Side-chain recognition between a minibinder and ribonuclease HII

An arginine stands out in the binding site considered here, a long, positively charged side chain on a loop beside a patch of leucines, valines and prolines. The site belongs to ribonuclease HII of Pseudomonas paraeruginosa, an enzyme that cleaves RNA in RNA–DNA hybrids, and its partner is a helical minibinder of 63 residues. All structures and effects come from comparing computer-predicted interfaces, and none is measured.

Target sequence: MQLGLDFNLVEDLVAGVDEVGRGPLCGPVVTAAVILDPSRPILGLNDSKKLSEARREALFEEIREKALAWCVARAEVEEIDRLNILHATMLAMQRAVEGLSVTPRLALIDGNRCPRLAVPSAPVVKGDSQVPAIAAASILAKVSRDREMVELDRLYPGYGMAGHKGYPTAVHLEALSRLGPTPIHRRSFAPVRELLDASVE

Starting binder: MKEKIDKMIKTLRKILRKTKNPQLRYGIEVMILFLLRIKRTGEVSEEIAIEIFENFLDQLASQ

A model of the two together, with the target as the first chain:
Amino acid sequence: MQLGLDFNLVEDLVAGVDEVGRGPLCGPVVTAAVILDPSRPILGLNDSKKLSEARREALFEEIREKALAWCVARAEVEEIDRLNILHATMLAMQRAVEGLSVTPRLALIDGNRCPRLAVPSAPVVKGDSQVPAIAAASILAKVSRDREMVELDRLYPGYGMAGHKGYPTAVHLEALSRLGPTPIHRRSFAPVRELLDASVE
Amino acid sequence: MKEKIDKMIKTLRKILRKTKNPQLRYGIEVMILFLLRIKRTGEVSEEIAIEIFENFLDQLASQ
């Protein structure tokens, strides 16, 4: 009964969860879960979609320093192809929550669908602009995925991945047609699958 | 805002009294604590609190 559990600690164990990378033709879908610490407030989280890259990078470091717990997780291209993007995203969200060093009492999930979790959960449409913990998760996932796409651009030059982060821009689609898909392209996604199907002809 | 949050908590307490499953009871108790936190802090808007509450109820009904 007095094992360090008080009402403030119970109330503070709310995780926000978000994903980045459902739309790209390549790379993983990345998720994050964050439990914020009310004794160490982080300002500016609710404006996360309007942030400059520099401000987002600064918040990324501040979240990792001040949050009570955080986890960044992923689903790989092979898992996206095997499960589909919806279920791979749910799996990555589950991984992010399960990877927290502190078990949340409640998980608030950006969007309209929740992964299967061992803790109570609720979806929040546009939660990354409405709920500070979801905004923090959005920043962690975005910065993490963007950094990886920059590194993948060096490994697979010529596709423009550092700029478009794998999204199906004109630059990406042109490069895909000219150079063909790489091992990190999602074979189940239509532009990639159609190229693979045409090459069999 | 405070009145609607109080109504939501009252609704959850009614459901809690009728709920025997320990995992469902725990989830309801957690939601009550979260709504009390929102009432105290104002950290999310009334509209978002209602959305969270309604979505939670929908998930309960699906179990």
């Amino acid at each position: 009964m007095q094992l360090g559990l008080d009402f403030n600690l119970v109330e503070d164990l709310v995780a926000g969860v978000d994903e980045v990378g459902r739309g790209p033709l390549c790379g993983p879908v990345v998720t994050a879960a964050v439990i914020l610490d009310p004794s160490r407030p982080i300002l500016g989280l609710n404006d996360s979609k309007k942030l400059s890259e520099a401000r987002r990078e600064a918040l990324f470091e501040e979240i990792r320093e001040k949050a009570l717990a955080w986890c960044v997780a992923r689903a790989e291209v092979e898992e996206i192809d095997r499960l589909n993007i919806l279920h791979a995203t749910m799996l990555a969200m589950q991984r992010a929550v399960e990877g927290l060093s502190v078990t949340p009492r409640l998980a608030l999930i950006d969007g309209n669908r929740c992964p299967r979790l061992a803790v109570p959960s609720a979806p929040v449409v546009k939660g990354d602009s409405q709920v500070p913990a979801i905004a923090a998760a959005s920043i962690l996932a975005k910065v993490s995925r963007d950094r990886e796409m920059v590194e993948l651009d060096r490994l697979y030059p010529g596709y423009g991945m550092a700029g478009h982060k794998g999204y199906p821009t004109a630059v990406h689609l042109e490069a895909l047609s000219r150079l063909g898909p790489t091992p990190i392209h999602r074979r189940s996604f239509a532009p990639v699958r159609e190229l693979l199907d045409a090459s069999v002809e | 805002m405070k009145e609607k949050i109080d109504k939501m908590i009252k609704t959850l307490r009614k459901i809690l009294r009728k709920t025997k499953n320990p995992q469902l009871r725990y989830g309801i108790e957690v939601m009550i604590l979260f709504l009390l936190r929102i009432k105290r802090t104002g950290e999310v808007s009334e509209e978002i609190a209602i959305e969270i509450f309604e979505n939670f109820l929908d998930q309960l009904a699906s179990q």

At the start, the binder's second helix lays Val30, Met31 and Phe34 against target Leu106, with Phe34 also reaching target Val14 and Leu108. Binder Tyr26 hydrogen-bonds to the target's arginine, Arg105, while binder Arg37 and Arg40 engage target Glu11. From the third helix, Glu51, Asn55 and Gln59 hydrogen-bond to the backbone of a target strand at Val125, Pro123 and Ser121, respectively. Each design is made from the best one so far, called the reference, and is compared with it.

Design 1. Q59Y leaves predicted affinity essentially unchanged. Binder Gln59 gives up its hydrogen bond to the backbone of target Ser121, and the tyrosine rests on target Pro120 instead. Among other shifts, binder Tyr26 loses target Arg105 and Pro120, while binder Gln23 bonds to the backbone of target Ala118. Gains and losses appear to cancel, and the starting binder remains the reference.

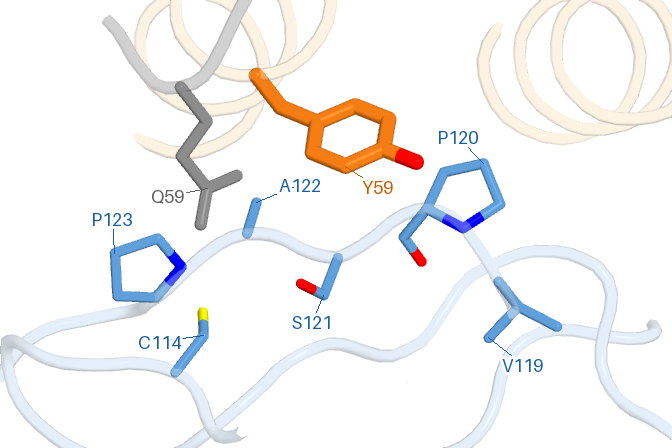
Q59Y near target Pro120 and Ser121, with the old side chain in gray, the new one in orange and target residues in blue. Throughout, dashed lines are the polar contacts of just the one model drawn; only those that persist from model to model count as bonds in the text.

Design 2. E51F ranks far lower. Binder Glu51 lies against target Val124 and hydrogen-bonds to the backbone of Val125, whereas the variant cannot be placed reliably on the target. A phenyl ring has no polar atom to offer a strand backbone, which may account for the loss.

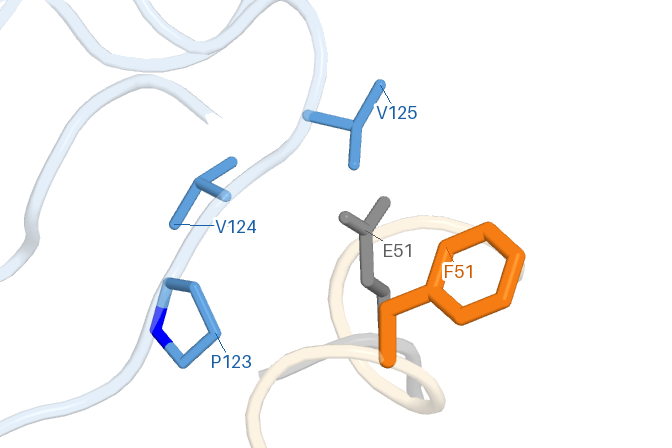
E51F beside target Pro123, Val124 and Val125.

Design 3. With R37N+I52N, predicted affinity is lower. In the reference, binder Arg37 bonds to the backbone of target Glu11, and binder Ile52 covers target Leu108 and Val124. Asparagine is shorter than the first and more polar than the second, so either replacement could matter, but the new complex is too uncertain to say.

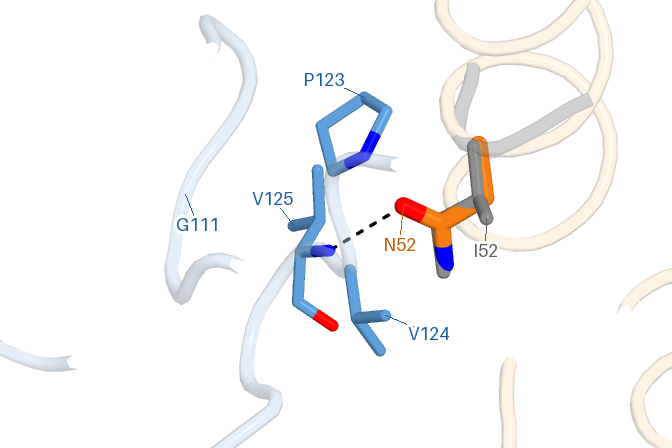
I52N with target Pro123, Val124 and Val125, the reference binder superposed on the new pose.

Design 4. F34M+E51T ranks far below the reference, and no dependable arrangement emerges. Methionine puts a flexible chain where the binder's ring spans target Val14, Leu106 and Leu108, and threonine is probably too short to reach the backbone of target Val125. Their separate costs are unknown.

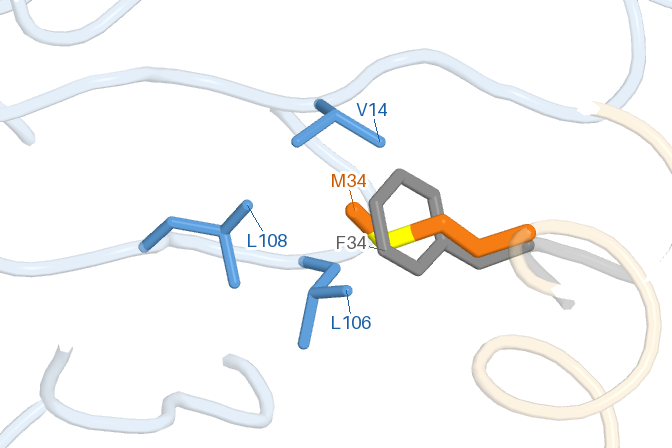
F34M among target Val14, Leu106 and Leu108.

Design 5. Predicted affinity is much lower for F34Y+Q59Y, whose position on the target is unresolved. Since Q59Y alone is neutral, suspicion falls on F34Y. A plausible reason is that its hydroxyl would have to shed water to enter the target's nonpolar patch, with no hydrogen bond in return.

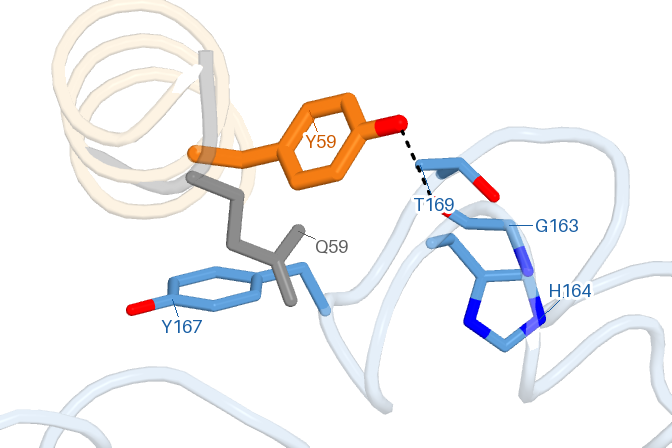
Q59Y with target His164, Tyr167 and Thr169, the reference binder superposed on the new pose.

Design 6. The pair R37N+E51L ranks far lower. Both original side chains hydrogen-bond to the target backbone, at Glu11 and Val125. Leucine's side chain cannot make such a bond and asparagine may fall short, although the model offers no trustworthy contacts to confirm this.

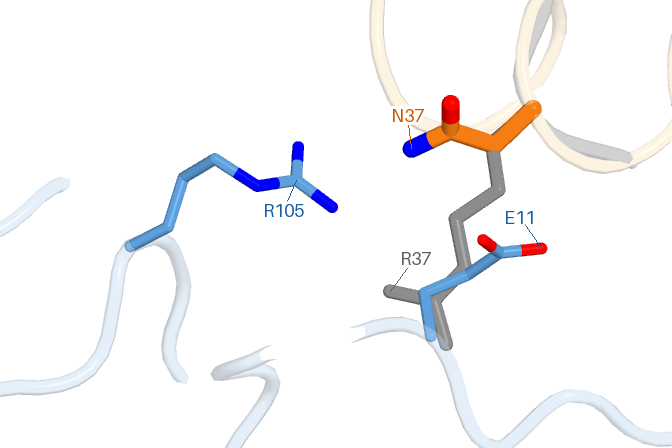
R37N with target Glu11 and Arg105, the reference binder overlaid on the new pose.

Design 7. For R37N alone, predicted affinity is far lower, and the binder has no well-defined placement. Arginine's reach and positive charge seem to suit the acidic loop around target Glu11, and asparagine has neither. The contacts do not explain why the drop is milder alongside I52N in design 3.

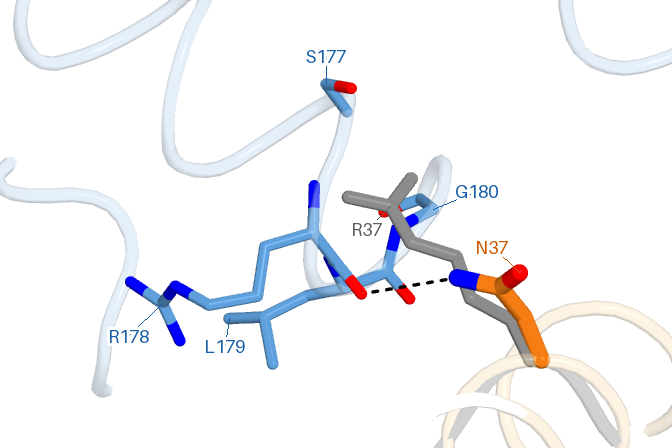
R37N with target Ser177, Arg178 and Leu179, the reference binder overlaid on the new pose.

Design 8. R37K+E51Y ranks much lower, with no reliable geometry. Lysine keeps a positive charge for the loop around target Glu11 but lacks arginine's broad hydrogen-bonding group. Tyrosine resembles the phenylalanine that is costly at binder position 51, so this design cannot show whether lysine alone would serve.

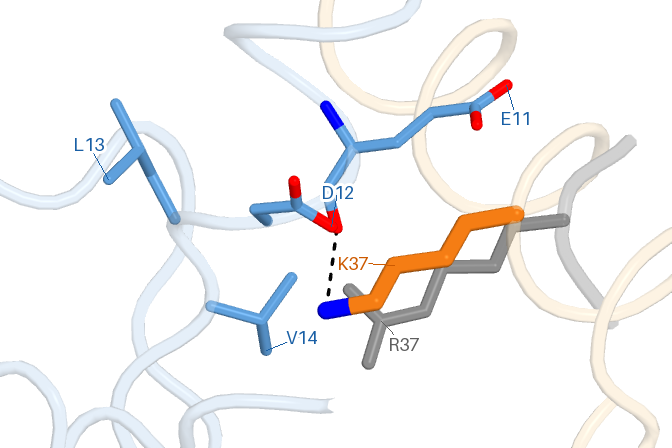
R37K beside target Glu11, Asp12, Leu13 and Val14.

Design 9. R37N+N55V gives far lower predicted affinity and an uncertain complex. Binder Asn55 touches target Pro123 and bonds to its backbone, a bond that valine's side chain cannot supply. Because R37N alone causes a large drop, the cost of N55V stays hidden.

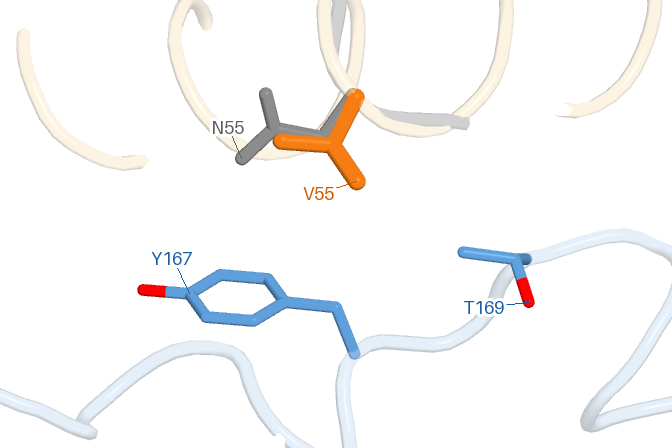
N55V with target Tyr167 and Thr169, the reference binder superposed on the new pose.

Design 10. Y26D ranks far higher and becomes the reference. Binder Tyr26 hydrogen-bonds to target Arg105 and leans on Pro120, whereas Asp26 forms a salt bridge with that arginine. A carboxylate complements a guanidinium group in both charge and hydrogen-bond geometry, which probably explains the gain. Binder Arg37 and Arg40 lose their bonds to target Glu11, and in the new reference Arg37 pairs with target Asp12.

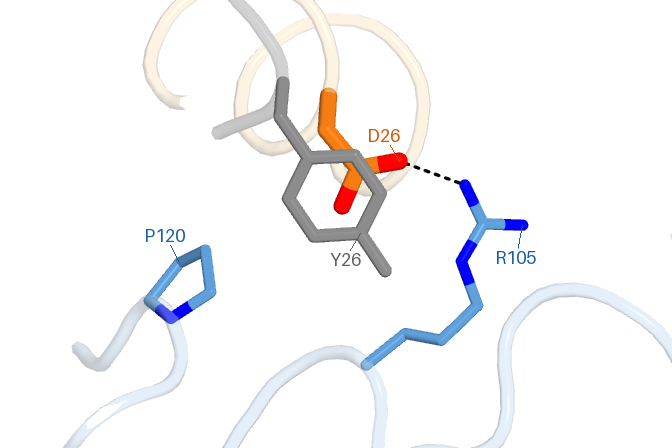
Y26D beside target Arg105 and Pro120.

Design 11. With M31W+L33G, predicted affinity is much lower. In the reference, binder Met31 contacts target Leu106 and binder Leu33 contacts target Asp12, but the variant cannot be docked with confidence. Tryptophan may crowd the interface, while glycine removes a side chain and tends to loosen a helix. Either could be responsible.

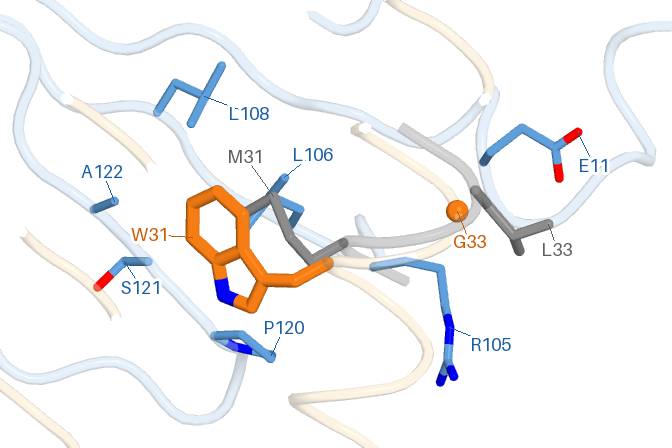
M31W+L33G with target Glu11, Arg105, Leu106 and Leu108.

Design 12. F34V ranks lower. Where phenylalanine sits firmly on target Val14, Leu106 and Leu108, valine only grazes target Asp12, Val14 and Leu106, and binder Ile52 also parts from target Val124. New contacts from binder Gln23 and Arg40 do not compensate. Valine is nonpolar but apparently too small to cover the patch.

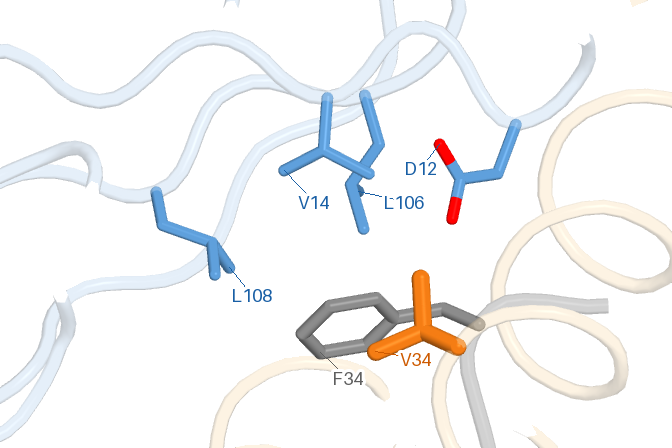
F34V among target Asp12, Val14, Leu106 and Leu108.

Design 13. Predicted affinity is far lower with D26Y+L33Y, and the binding mode is unclear. Restoring Tyr26 removes the binder's salt bridge to target Arg105 and reverses a large gain, which may be explanation enough. The effect of a bulkier residue against target Asp12 is not isolated.

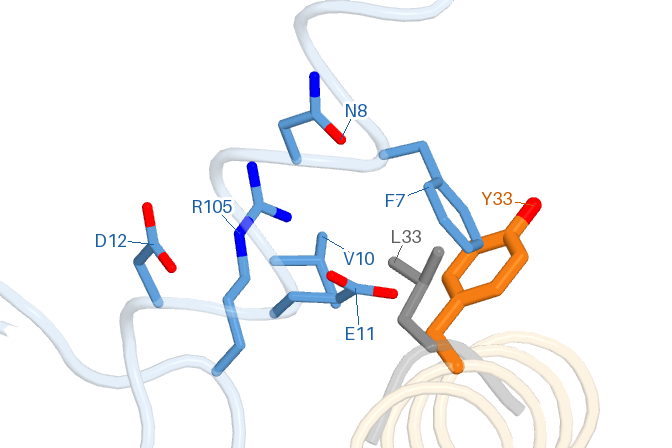
L33Y near target Val10, Glu11, Asp12 and Arg105.

Design 14. F56H ranks far lower and yields no credible placement. Binder Phe56 only brushes target Leu106, Pro120, Ser121 and Ala122, so its direct contacts hardly explain so large a change. The ring may shield the nonpolar patch or brace the binder's helices, tasks less suited to the more polar histidine.

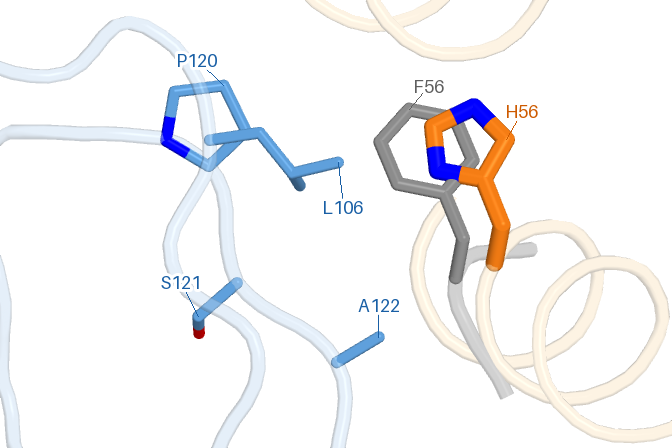
F56H near target Leu106, Pro120, Ser121 and Ala122.

Design 15. T41L+E43V has much lower predicted affinity, and its modelled complex is unreliable. Binder Thr41 makes no lasting contact with the target, and binder Glu43 only skims target Gln130 and Pro132. The contacts give no clear cause, though two new nonpolar residues might disturb the turn between the binder's helices.

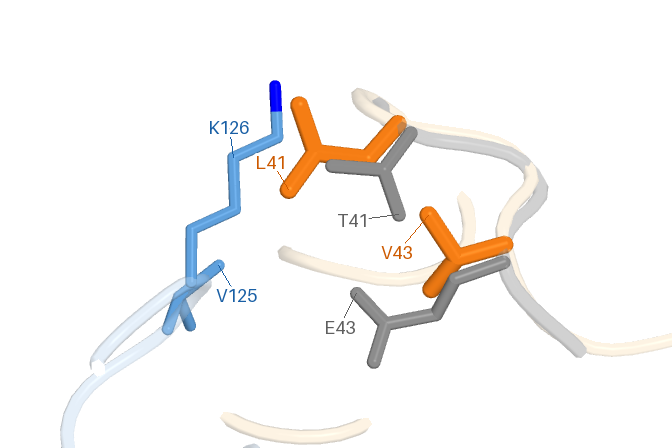
T41L+E43V with target Val125 and Lys126, the reference binder overlaid on the new pose.

Design 16. R37F ranks far below the reference. The salt bridge from binder Arg37 to target Asp12 gives way to a ring lying on target Val10 and Glu11. Although peripheral contacts appear, binder Phe34 loses target Val14 and binder Ile52 loses target Leu108. Together with R37N, this suggests that the arginine helps hold the nonpolar center in register.

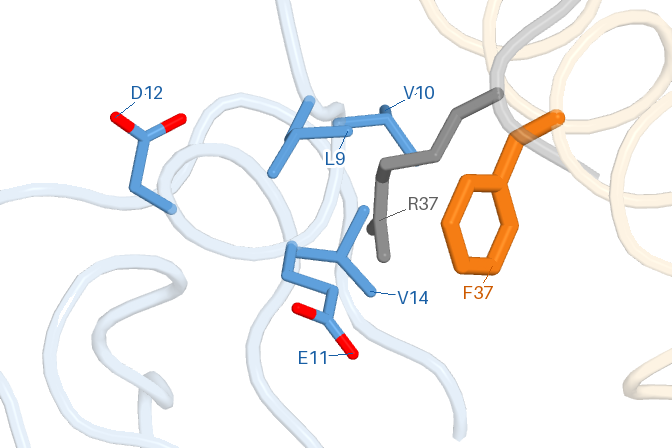
R37F beside target Val10, Glu11 and Asp12.

Design 17. Predicted affinity is higher with Q23I+E51Q, and both replacements pass into the reference. Binder Gln51 keeps the hydrogen bond to the backbone of target Val125 and adds packing against Val124, which Glu51 no longer makes after Y26D. Glutamine has glutamate's reach and can both donate and accept hydrogen bonds, which may suit a strand edge. Binder position 23 has no persistent target contact before or after, but a contribution from it cannot be excluded.

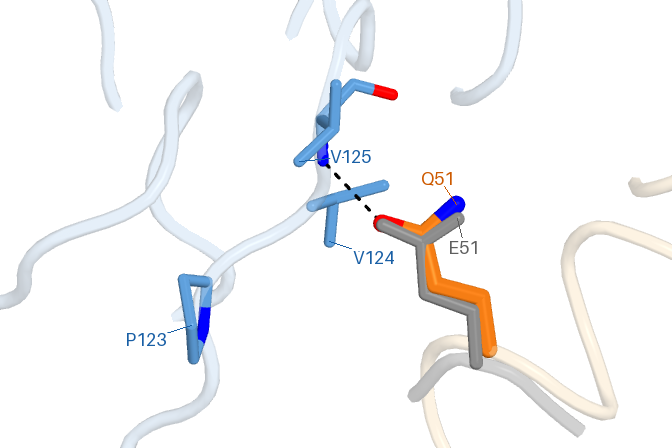
E51Q beside target Pro123, Val124 and Val125.

Design 18. E29W ranks higher and is carried forward. Neither glutamate nor tryptophan at binder position 29 holds a steady contact with the target, so there is no direct explanation. The effect may be indirect, since binder Asp26 now also nestles against target Arg105, and binder Gln59 against target Ser121.

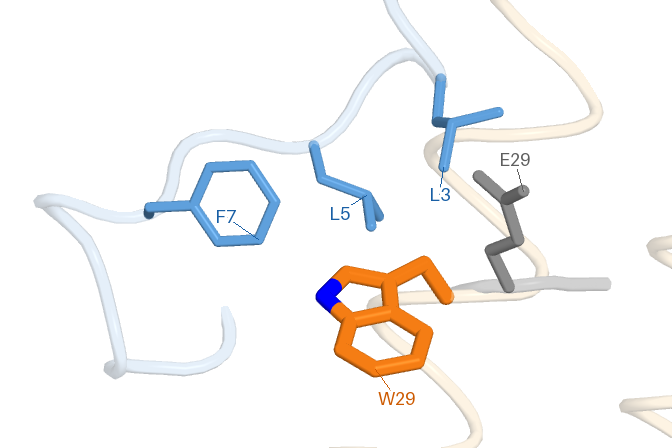
E29W with target Leu3, Leu5 and Phe7.

Design 19. For W29E+V30A, predicted affinity is higher, and the design becomes the reference. The restored binder Glu29 now forms a salt bridge with target Arg105. Binder Ala30 keeps valine's contacts with target Asp12 and Arg105 but drops Leu13 and Leu106, and binder Ile23 settles on target Pro120. Since Glu29 makes no such bridge next to Val30, the smaller neighbor may give it access to the arginine, although V30A is not tested alone.

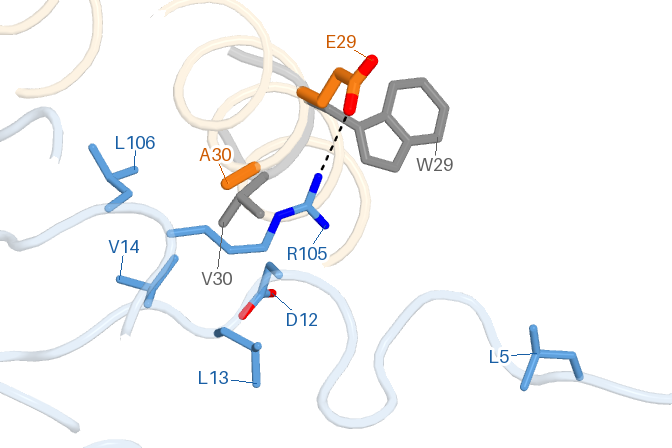
W29E+V30A near target Asp12, Leu13, Arg105 and Leu106.

Design 19 is the best overall and ranks far higher than the starting binder, with a confidently predicted interface. Its net replacements are Q23I+Y26D+V30A+E51Q.

Final binder: MKEKIDKMIKTLRKILRKTKNPILRDGIEAMILFLLRIKRTGEVSEEIAIQIFENFLDQLASQ

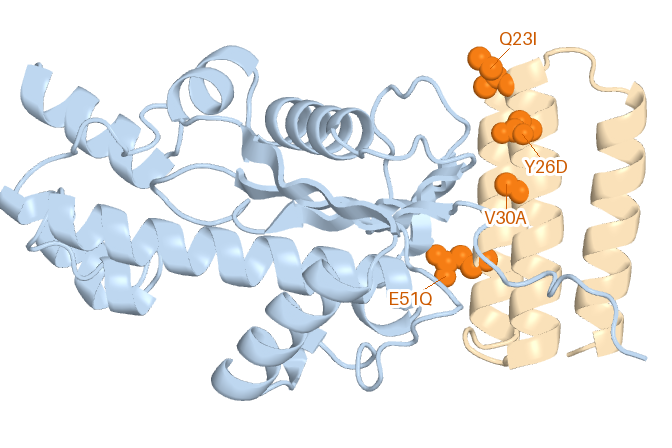
The final complex, with the target in pale blue, the binder in pale orange and side chains that differ from the start as orange spheres.

The predictions favor a binder that covers this target's nonpolar patch and answers the charges around it. Target Arg105 is best met by carboxylates, chiefly an aspartate at binder position 26, joined by glutamate at 29 when the residue at 30 is small. The acidic loop bearing target Glu11 and Asp12 favors arginine at binder position 37. Over target Val14, Leu106, Leu108 and Val124, the preferred surface is fully nonpolar, with binder Phe34 supported by Met31, Ile52 and Phe56. Along the target strand, the best design uses the amides of Gln51 and Asn55 to bond to the backbone of target Val125 and Pro123.

The predictions disfavor asparagine or a ring in place of binder Arg37, a small side chain or probably a hydroxyl at 34, histidine at 56, and a side chain at 51 that cannot keep the backbone bond. The pairs M31W+L33G and T41L+E43V also merit caution, though neither is resolved into its parts. Binder position 59 appears more tolerant, accepting tyrosine in the starting binder with little change in predicted affinity.